# Fitting a Minibinder to a Bacterial HIT Domain Protein

How do you cover a greasy patch of protein without stranding the charged groups beside it? This site on a bacterial HIT domain-containing protein mixes methionine, tryptophan and proline with acids and lysines. A binder has to shield the oily surfaces while leaving the polar groups with partners or access to water.

The target sequence is: MNPTIEKFGWPATLIAEFTHWVVLLRPAQPTLGSLILAAKSDATAFGDLPAQAHAELKTVTAAIETALGKAVGYAKINYLMLMMVDPHVHFHVIPRYEGTRSAAGLTVADSGWPGQPDLGSAVKLDSELDNVKAWMKNCFDNEMK

Our starting minibinder, of 85 residues, is: GKTVAEILKEALKNKDDGVFKSFYLKRGGKTVYLMAVYYSKSKKKYVLKLGDYNKREVVEEVETATFDEFVEKVEKLLAEKDLTI

Backbone model:
């Protein structure tokens, strides 16, 4: 298990586990429902992942898009592979919407809409983490089963 | 069910570098830890990371050169902390 996954708050942020990927609740929420999609490999280049990890993305992204579509009714979804400071393969998964969304006691605007996501103005989860995690896990569990 | 050795053998059968499998560890029917197990090709070691289930941190790590030593240390950790998989 790589340090990038730990930095994004595993085990507390774990929403779903697949064979080659984990879905984590993003500790800072630029939009409500923002996730980290992290590869379980120690690879530091996207092209260096096992072939099976690339194949599994079809299943993983379908689950993410169904769960987030139900959870926040996004208009667009952004998958950002930056890897500037955190070197292991991961995407920031940012649901995009006009205005605000509310759940688990949080109300979060997409302050970058309709431009680029505003990662710098994200709502940092602290006392809210357990409630937001439970809400998001419920969205994933219902859509996966 | 399955022994600790059987669980770890299945989780680690492919030795995919850094690819981990997580297990919920329970005490008295309540989940208290998340245990991630993997093989590190760069270290040539079996690795366990023990995460507190309700906190955002790893609280213990075990590394061994051999699978048999790994099983032995995991069994000892579970017994000492009164945990079940």
């Amino acid at each position: 298990m790589n340090p990038t996954i730990e930095k994004f708050g595993w085990p507390a942020t774990l929403i779903a586990e697949f064979t080659h990927w984990v879905v984590l609740l993003r500790p800072a929420q630029p939009t409500l429902g923002s996730l980290i999609l992290a590869a379980k490999s120690d690879a530091t280049a996207f092209g260096d992942l096992p072939a099976q990890a690339h194949a599994e993305l079809k299943t993983v992204t379908a689950a993410i898009e169904t769960a987030l579509g139900k959870a926040v009714g996004y208009a667009k979804i952004n998958y950002l592979m930056l890897m500037m400071v955190d070197p292991h393969v991961h995407f920031h998964v940012i649901p995009r919407y006009e205005g605000t969304r509310s759940a688990a006691g949080l109300t979060v605007a997409d302050s970058g809409w309709p431009g680029q996501p505003d990662l710098g103005s994200a709502v940092k989860l602290d006392s809210e983490l357990d409630n937001v995690k439970a809400w998001m896990k419920n969205c994933f569990d219902n859509e996966m089963k | 069910g399955k022994t600790v050795a059987e669980i770890l053998k299945e989780a680690l059968k492919n030795k995919d570098d850094g690819v981990f499998k997580s297990f919920y560890l329970k005490r008295g029917g309540k989940t208290v830890y998340l245990m991630a197990v993997y093989y590190s090709k760069s270290k040539k070691k079996y690795v366990l990371k023990l995460g507190d289930y309700n906190k955002r941190e790893v609280v213990e790590e075990v590394e061994t050169a051999t699978f048999d030593e790994f099983v032995e240390k995991v069994e000892k950790l579970l017994a000492e902390k009164d945990l079940t998989i």

Every structure and binding effect here is a computed estimate that experiments would have to confirm. Each variant carries one replacement in the binder and is compared with the working design, the best found up to that point.

## Around the target's N-terminus and Glu17

Binder Tyr38, on the second strand, rests against target Met1. Would Tyr38 to Ile disrupt binding? Yes, predicted binding suffers badly, and no reliable bound arrangement emerges. Isoleucine is hydrophobic too, but it is shorter and probably cannot offer methionine the broad face of a ring.

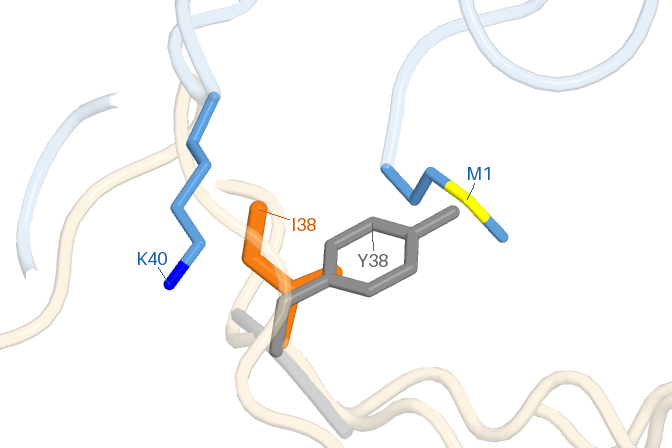
Tyr38 to Ile, laid onto the earlier pose near target Met1 and Lys40, with the old side chain gray, the new one orange and target residues blue. Throughout, dashed lines are the polar contacts of just the one model drawn; only those that persist from model to model count as bonds in the text.

Binder Asp17 sits in a loop, close to the like charge of target Asp42. How does Asp17 to Tyr look for binding? Very poor: the modelled complex loses any dependable pose. Removing a repulsion ought to help, so the contacts do not explain this. Perhaps the loop needs aspartate for its shape, or cannot house a ring.

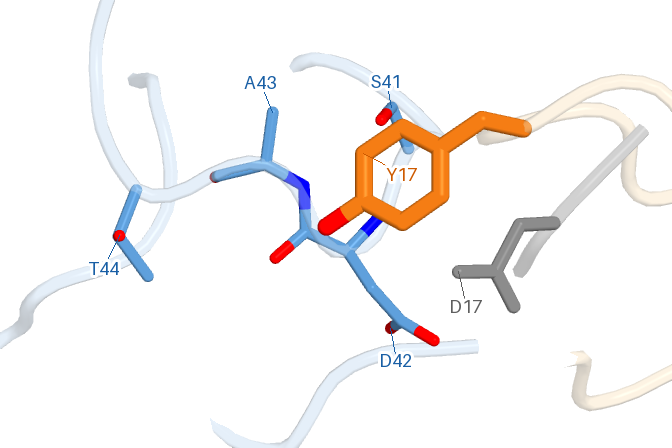
Asp17 to Tyr, laid onto the earlier pose beside target Ser41, Asp42, Ala43 and Thr44.

Binder Ser22, on the first strand, hydrogen bonds to target Glu17 through both backbone and side chain. Suppose I claim that Ser22 to Asn makes a better binder. Do you agree? You should disagree, because it is predicted to bind far worse. The binder takes a different pose, with Asn22 bonding to the backbone of target Glu6. The larger amide apparently cannot reproduce serine's close fit to Glu17.

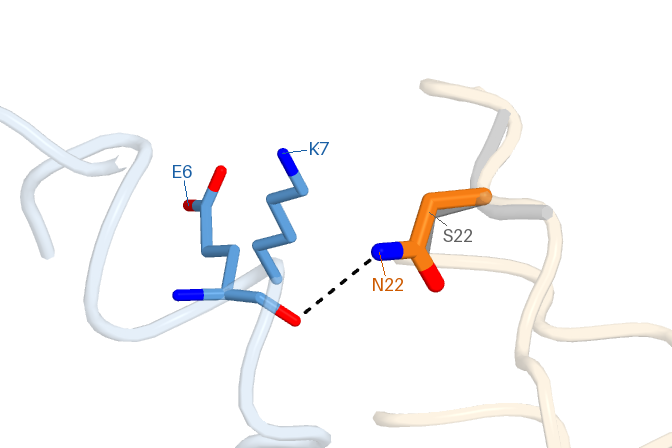
Ser22 to Asn near target Glu6 and Lys7, with the old binder laid onto the new pose.

Binder Val19, in the same loop as Asp17, leans on target Lys40. Is Val19 to Leu a neutral change? No, it is predicted to be beneficial. Leucine keeps the Lys40 contact and also reaches target Thr19 and His20, so its extra length probably covers surface that valine leaves open. Leu19 enters the working design.

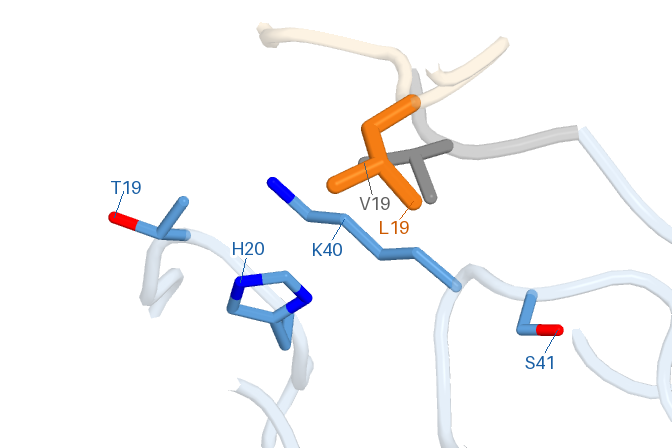
Val19 to Leu, with target Thr19, His20, Lys40 and Ser41.

## Around target Trp10 and Lys40

Binder Glu57, a loop residue, only grazes target Trp10 and Pro11. Is binding better after Glu57 to Lys, or not? Better, according to the prediction. Lysine makes the same faint contacts, so packing offers no explanation. Reversing the charge may suit a site that includes acids such as target Glu6. We carry Lys57 forward alongside Leu19.

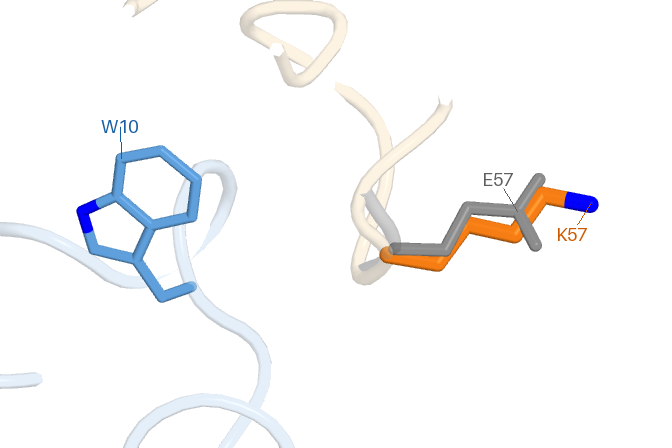
Glu57 to Lys, with target Trp10.

Binder Gly18, next to Leu19, has no lasting contact with the target. Is the Gly18 to Asn variant predicted to bind more strongly? No, it appears comparable. Asn18 meets target Ser41 and hydrogen bonds to the backbone of target Asp42, but binder Asp17 now comes close to that acid. Binder Leu19 also loses target Lys40, while binder Tyr38 and Lys49 lose target Met1. Gains and losses seem to cancel, and we keep glycine.

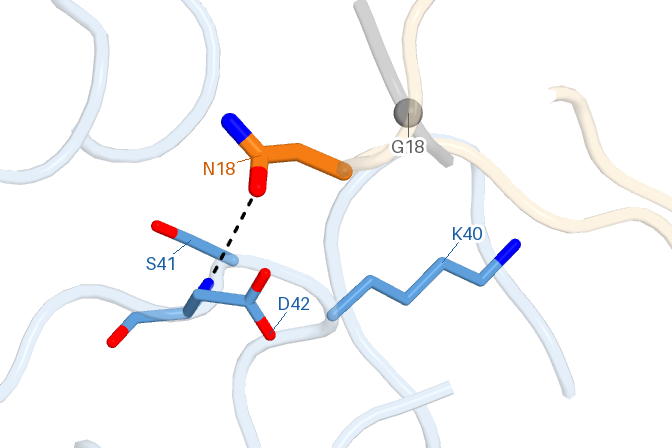
Gly18 to Asn, with target Lys40, Ser41 and Asp42.

Return to binder Leu19, nestled against target Thr19, His20 and Lys40. Would Leu19 to Gln disrupt binding? Yes, the model shows a severe loss. Glutamine hydrogen bonds to His20 but gives up the packing. Taken with valine, this suggests that the position rewards hydrophobic coverage, which this hydrogen bond cannot replace.

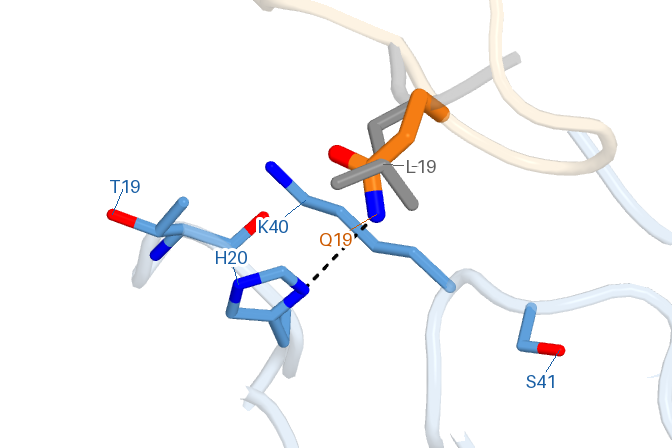
Leu19 to Gln, with target Thr19, His20, Lys40 and Ser41.

Binder Phe20, in the same loop, contacts target Met1, Ile5, Val22 and Lys40, and its backbone hydrogen bonds to Lys40. How does Phe20 to Leu look? Poor: computed binding deteriorates sharply, leaving no trustworthy pose. Leucine is probably too small, and the wrong shape, to span the surfaces that the flat ring joins.

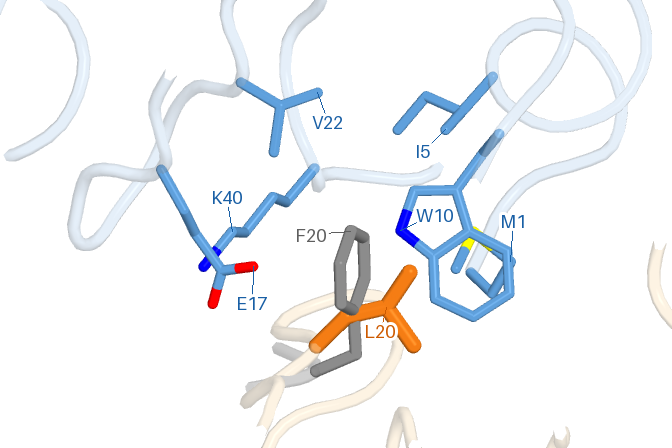
Phe20 to Leu, laid onto the earlier pose among target Met1, Ile5, Trp10, Glu17, Val22 and Lys40.

Binder Ser22 still holds its hydrogen bonds to target Glu17. Here is a claim: Ser22 to Lys improves on the working design. Agree or disagree? Disagree; predicted binding is far worse, and the binder finds no convincing placement. Lysine could in principle pair with glutamate, but its long chain likely has no room where the partners approach so closely.

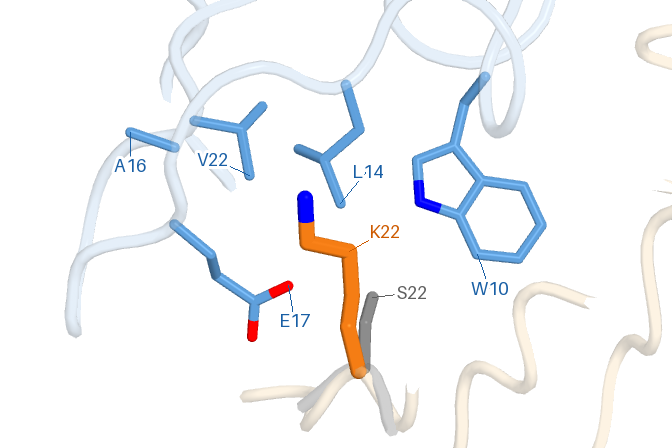
Ser22 to Lys, laid onto the earlier pose near target Trp10, Leu14, Glu17 and Val22.

## The binder's sheet and its neighboring loop

Binder Leu34, on the second strand, lies against target Trp10, Pro11 and Leu14. Is Leu34 to Lys neutral for binding? No, it is predicted to be highly detrimental. Lysine touches the same residues, yet the backbone hydrogen bonds from binder Tyr53 to target Lys133 and from binder Lys55 to target Ala12 disappear. A charge on this oily patch is probably costly to shield from water and may unsettle the nearby loop.

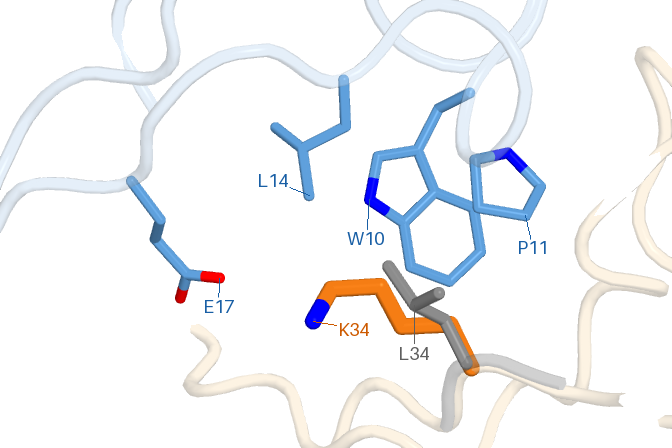
Leu34 to Lys, with target Trp10, Pro11, Leu14 and Glu17.

Consider again binder Ser22 and its backbone and side-chain bonds to target Glu17. Is binding better after Ser22 to Pro, or not? It is much worse in the prediction, with no credible pose. Proline has neither a hydroxyl nor a backbone NH to donate, and it fits strands poorly, so it probably dismantles the link to Glu17.

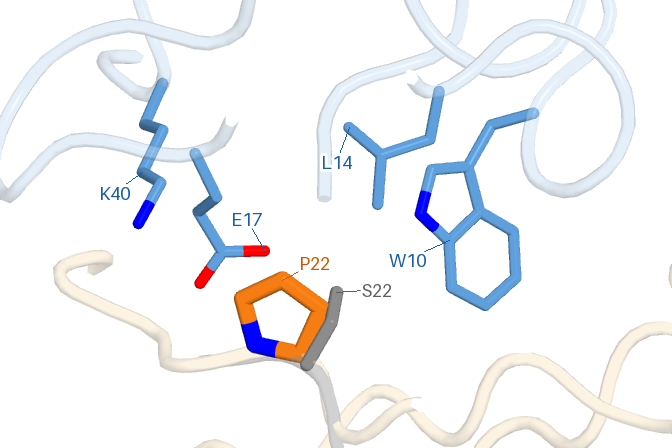
Ser22 to Pro, laid onto the earlier pose near target Trp10, Leu14, Glu17 and Lys40.

Binder Phe20 spans target Met1, Ile5, Val22 and Lys40. Is the Phe20 to Tyr variant predicted to bind more strongly? No, it appears weaker, though the drop is smaller than with leucine. Tyrosine retains Met1 and Lys40, backbone bond included, and now touches and hydrogen bonds to target Glu17, but it lets go of Ile5 and Val22.

Meanwhile binder Ser22 loses its backbone bond to Glu17, binder Leu19 slips off target His20 and Lys40, and binder Asp17 nears target Asp42. The hydroxyl seems to draw the ring out of its hydrophobic seat, disturbing its neighbors.

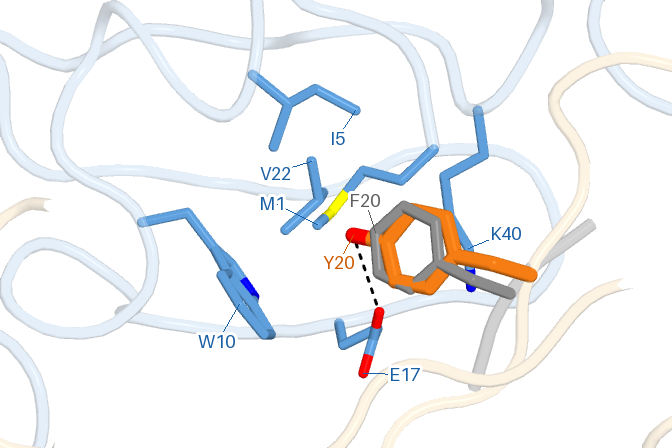
Phe20 to Tyr, with target Met1, Ile5, Trp10, Glu17, Val22 and Lys40.

Binder Met35, on the second strand, merely brushes target Trp10. Would Met35 to Asn disrupt binding? Yes, heavily, in the computed result. Asparagine brushes Trp10 too, but binder Leu19 loses target Thr19 and binder Lys49 loses target Met1. Since adjacent strand residues point opposite ways, Met35 may face the binder's core and support the sheet, a job that suits a small polar residue badly.

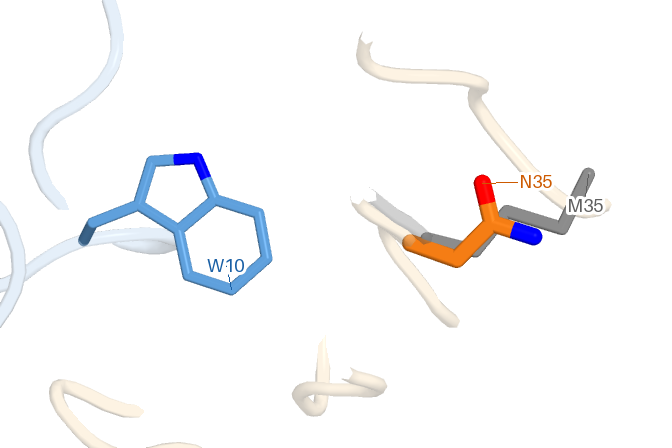
Met35 to Asn, with target Trp10.

Binder Ser22 offers target Glu17 a hydroxyl as well as its backbone. How does Ser22 to Tyr look for binding? Very poor: predicted binding falls steeply and no pose can be relied on. Tyrosine has a hydroxyl, but carries it at the far end of a bulky ring. Asparagine, lysine, proline and tyrosine together suggest a need for both small size and serine's bonding geometry.

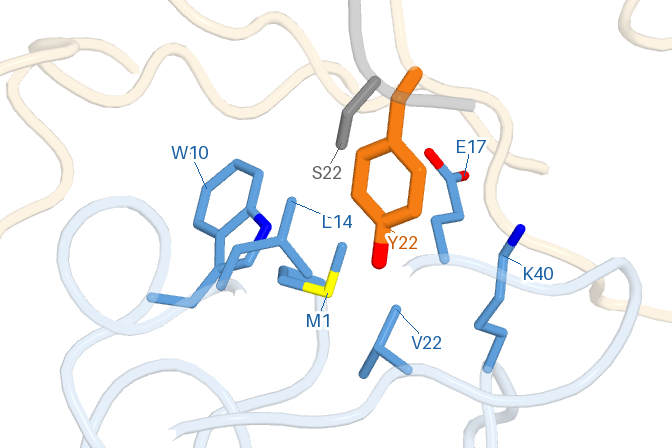
Ser22 to Tyr, laid onto the earlier pose near target Trp10, Leu14, Glu17 and Val22.

## The binder's loop after the third strand

In the working design, binder Arg56 lies along target Gly9 and Leu129 and hydrogen bonds to the backbone of target Leu125. Say I claim that Arg56 to Ile binds better. Agree or disagree? Disagree; it is expected to bind far worse, and the complex has no well-defined arrangement. Isoleucine might suit Leu129, but it lacks arginine's reach and hydrogen-bonding tip, which likely tie this loop down.

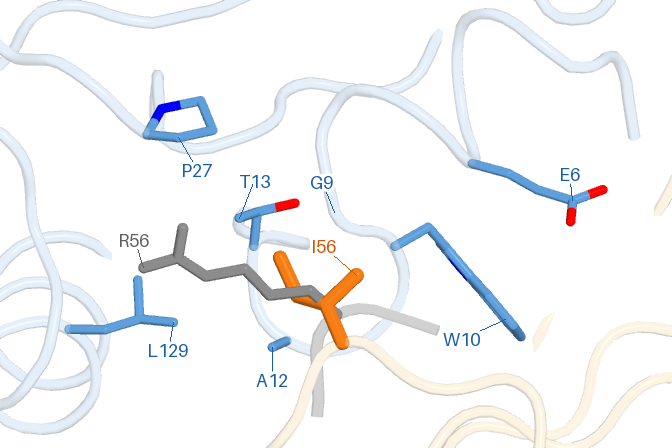
Arg56 to Ile, laid onto the earlier pose near target Gly9, Trp10, Ala12 and Leu129.

Binder Asn54 rests on Asp130, in a target helix. Is Asn54 to Ile a neutral change? No, the predicted harm is large. Isoleucine makes no persistent target contact. Binder Arg56 picks up target Ala12 and a bond to the backbone of target Asp126, but binder Tyr53 loses both its packing and its backbone bond with target Lys133, and binder Leu19 loses target Lys40. Asparagine readily adopts turn shapes that branched isoleucine resists, so the loop may be distorted.

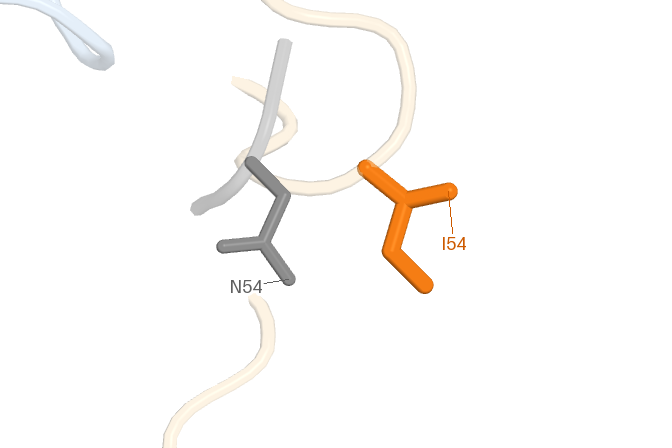
Asn54 to Ile, with the old binder laid onto the new pose and no target residue near enough to draw.

Binder Asp52, on the third strand, makes only glancing contact with target Pro11. Is binding better after Asp52 to Lys, or not? Better, yes, in the model. Lysine's contact is just as faint, so direct interactions do not explain the gain. As at position 57, a longer-range charge effect is plausible. Lys52 joins the working design.

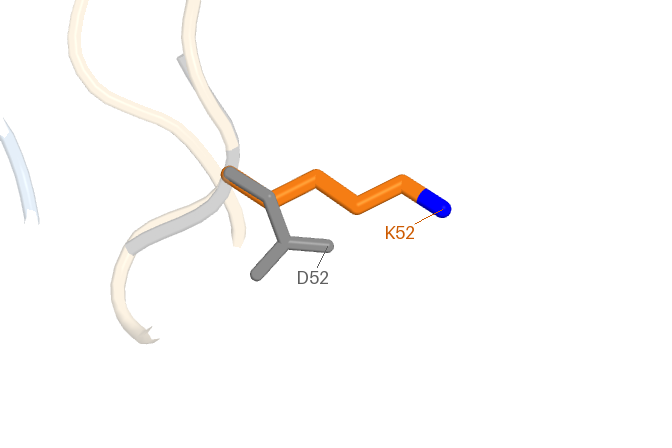
Asp52 to Lys, with no target residue near enough to draw.

## What this target wants from a binder

The best design combines Val19 to Leu, Glu57 to Lys and Asp52 to Lys. It has a confidently modelled interface and is predicted to bind far better than the start.

Its sequence is: GKTVAEILKEALKNKDDGLFKSFYLKRGGKTVYLMAVYYSKSKKKYVLKLGKYNKRKVVEEVETATFDEFVEKVEKLLAEKDLTI

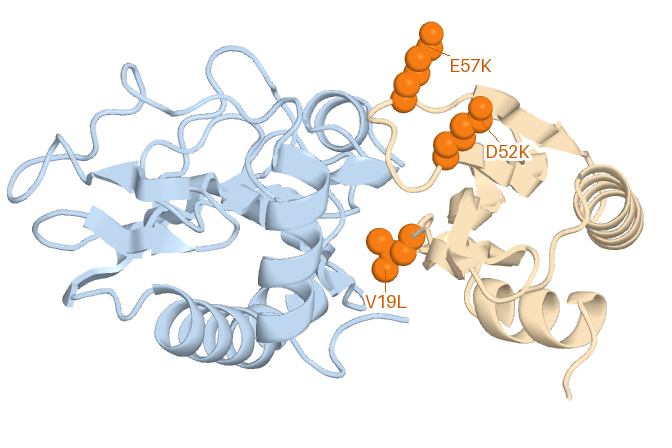
The whole final complex, with the target pale blue, the binder pale orange and side chains that differ from the start as orange spheres.

The predictions favor closely fitted hydrophobic side chains on the binder: leucine at 19 against target Thr19, His20 and Lys40, phenylalanine at 20 across target Met1, Ile5, Val22 and Lys40, leucine at 34 on target Trp10 and Pro11, and tyrosine at 38 on target Met1. Binder Ala36 and Val58 also cover target Trp10, and binder Lys49 forms a salt bridge with target Glu6, though these positions remain untested.

Among the binder's polar residues, the predictions favor a small serine at 22 for target Glu17, asparagine at 54 beside target Asp130, and a long arginine at 56 reaching the backbone of target Leu125. At the fringe, positions 52 and 57, they prefer lysine to an acid.

They argue against bulk or proline at 22, polar groups at 19, 20 or 34, and smaller aliphatic substitutes for the rings at 20 and 38. Binder Asp17 and Met35 also look worth keeping, even though their target contacts promise little. Finally, be wary of a new hydrogen bond that costs existing packing, since none of those trades improves predicted binding here.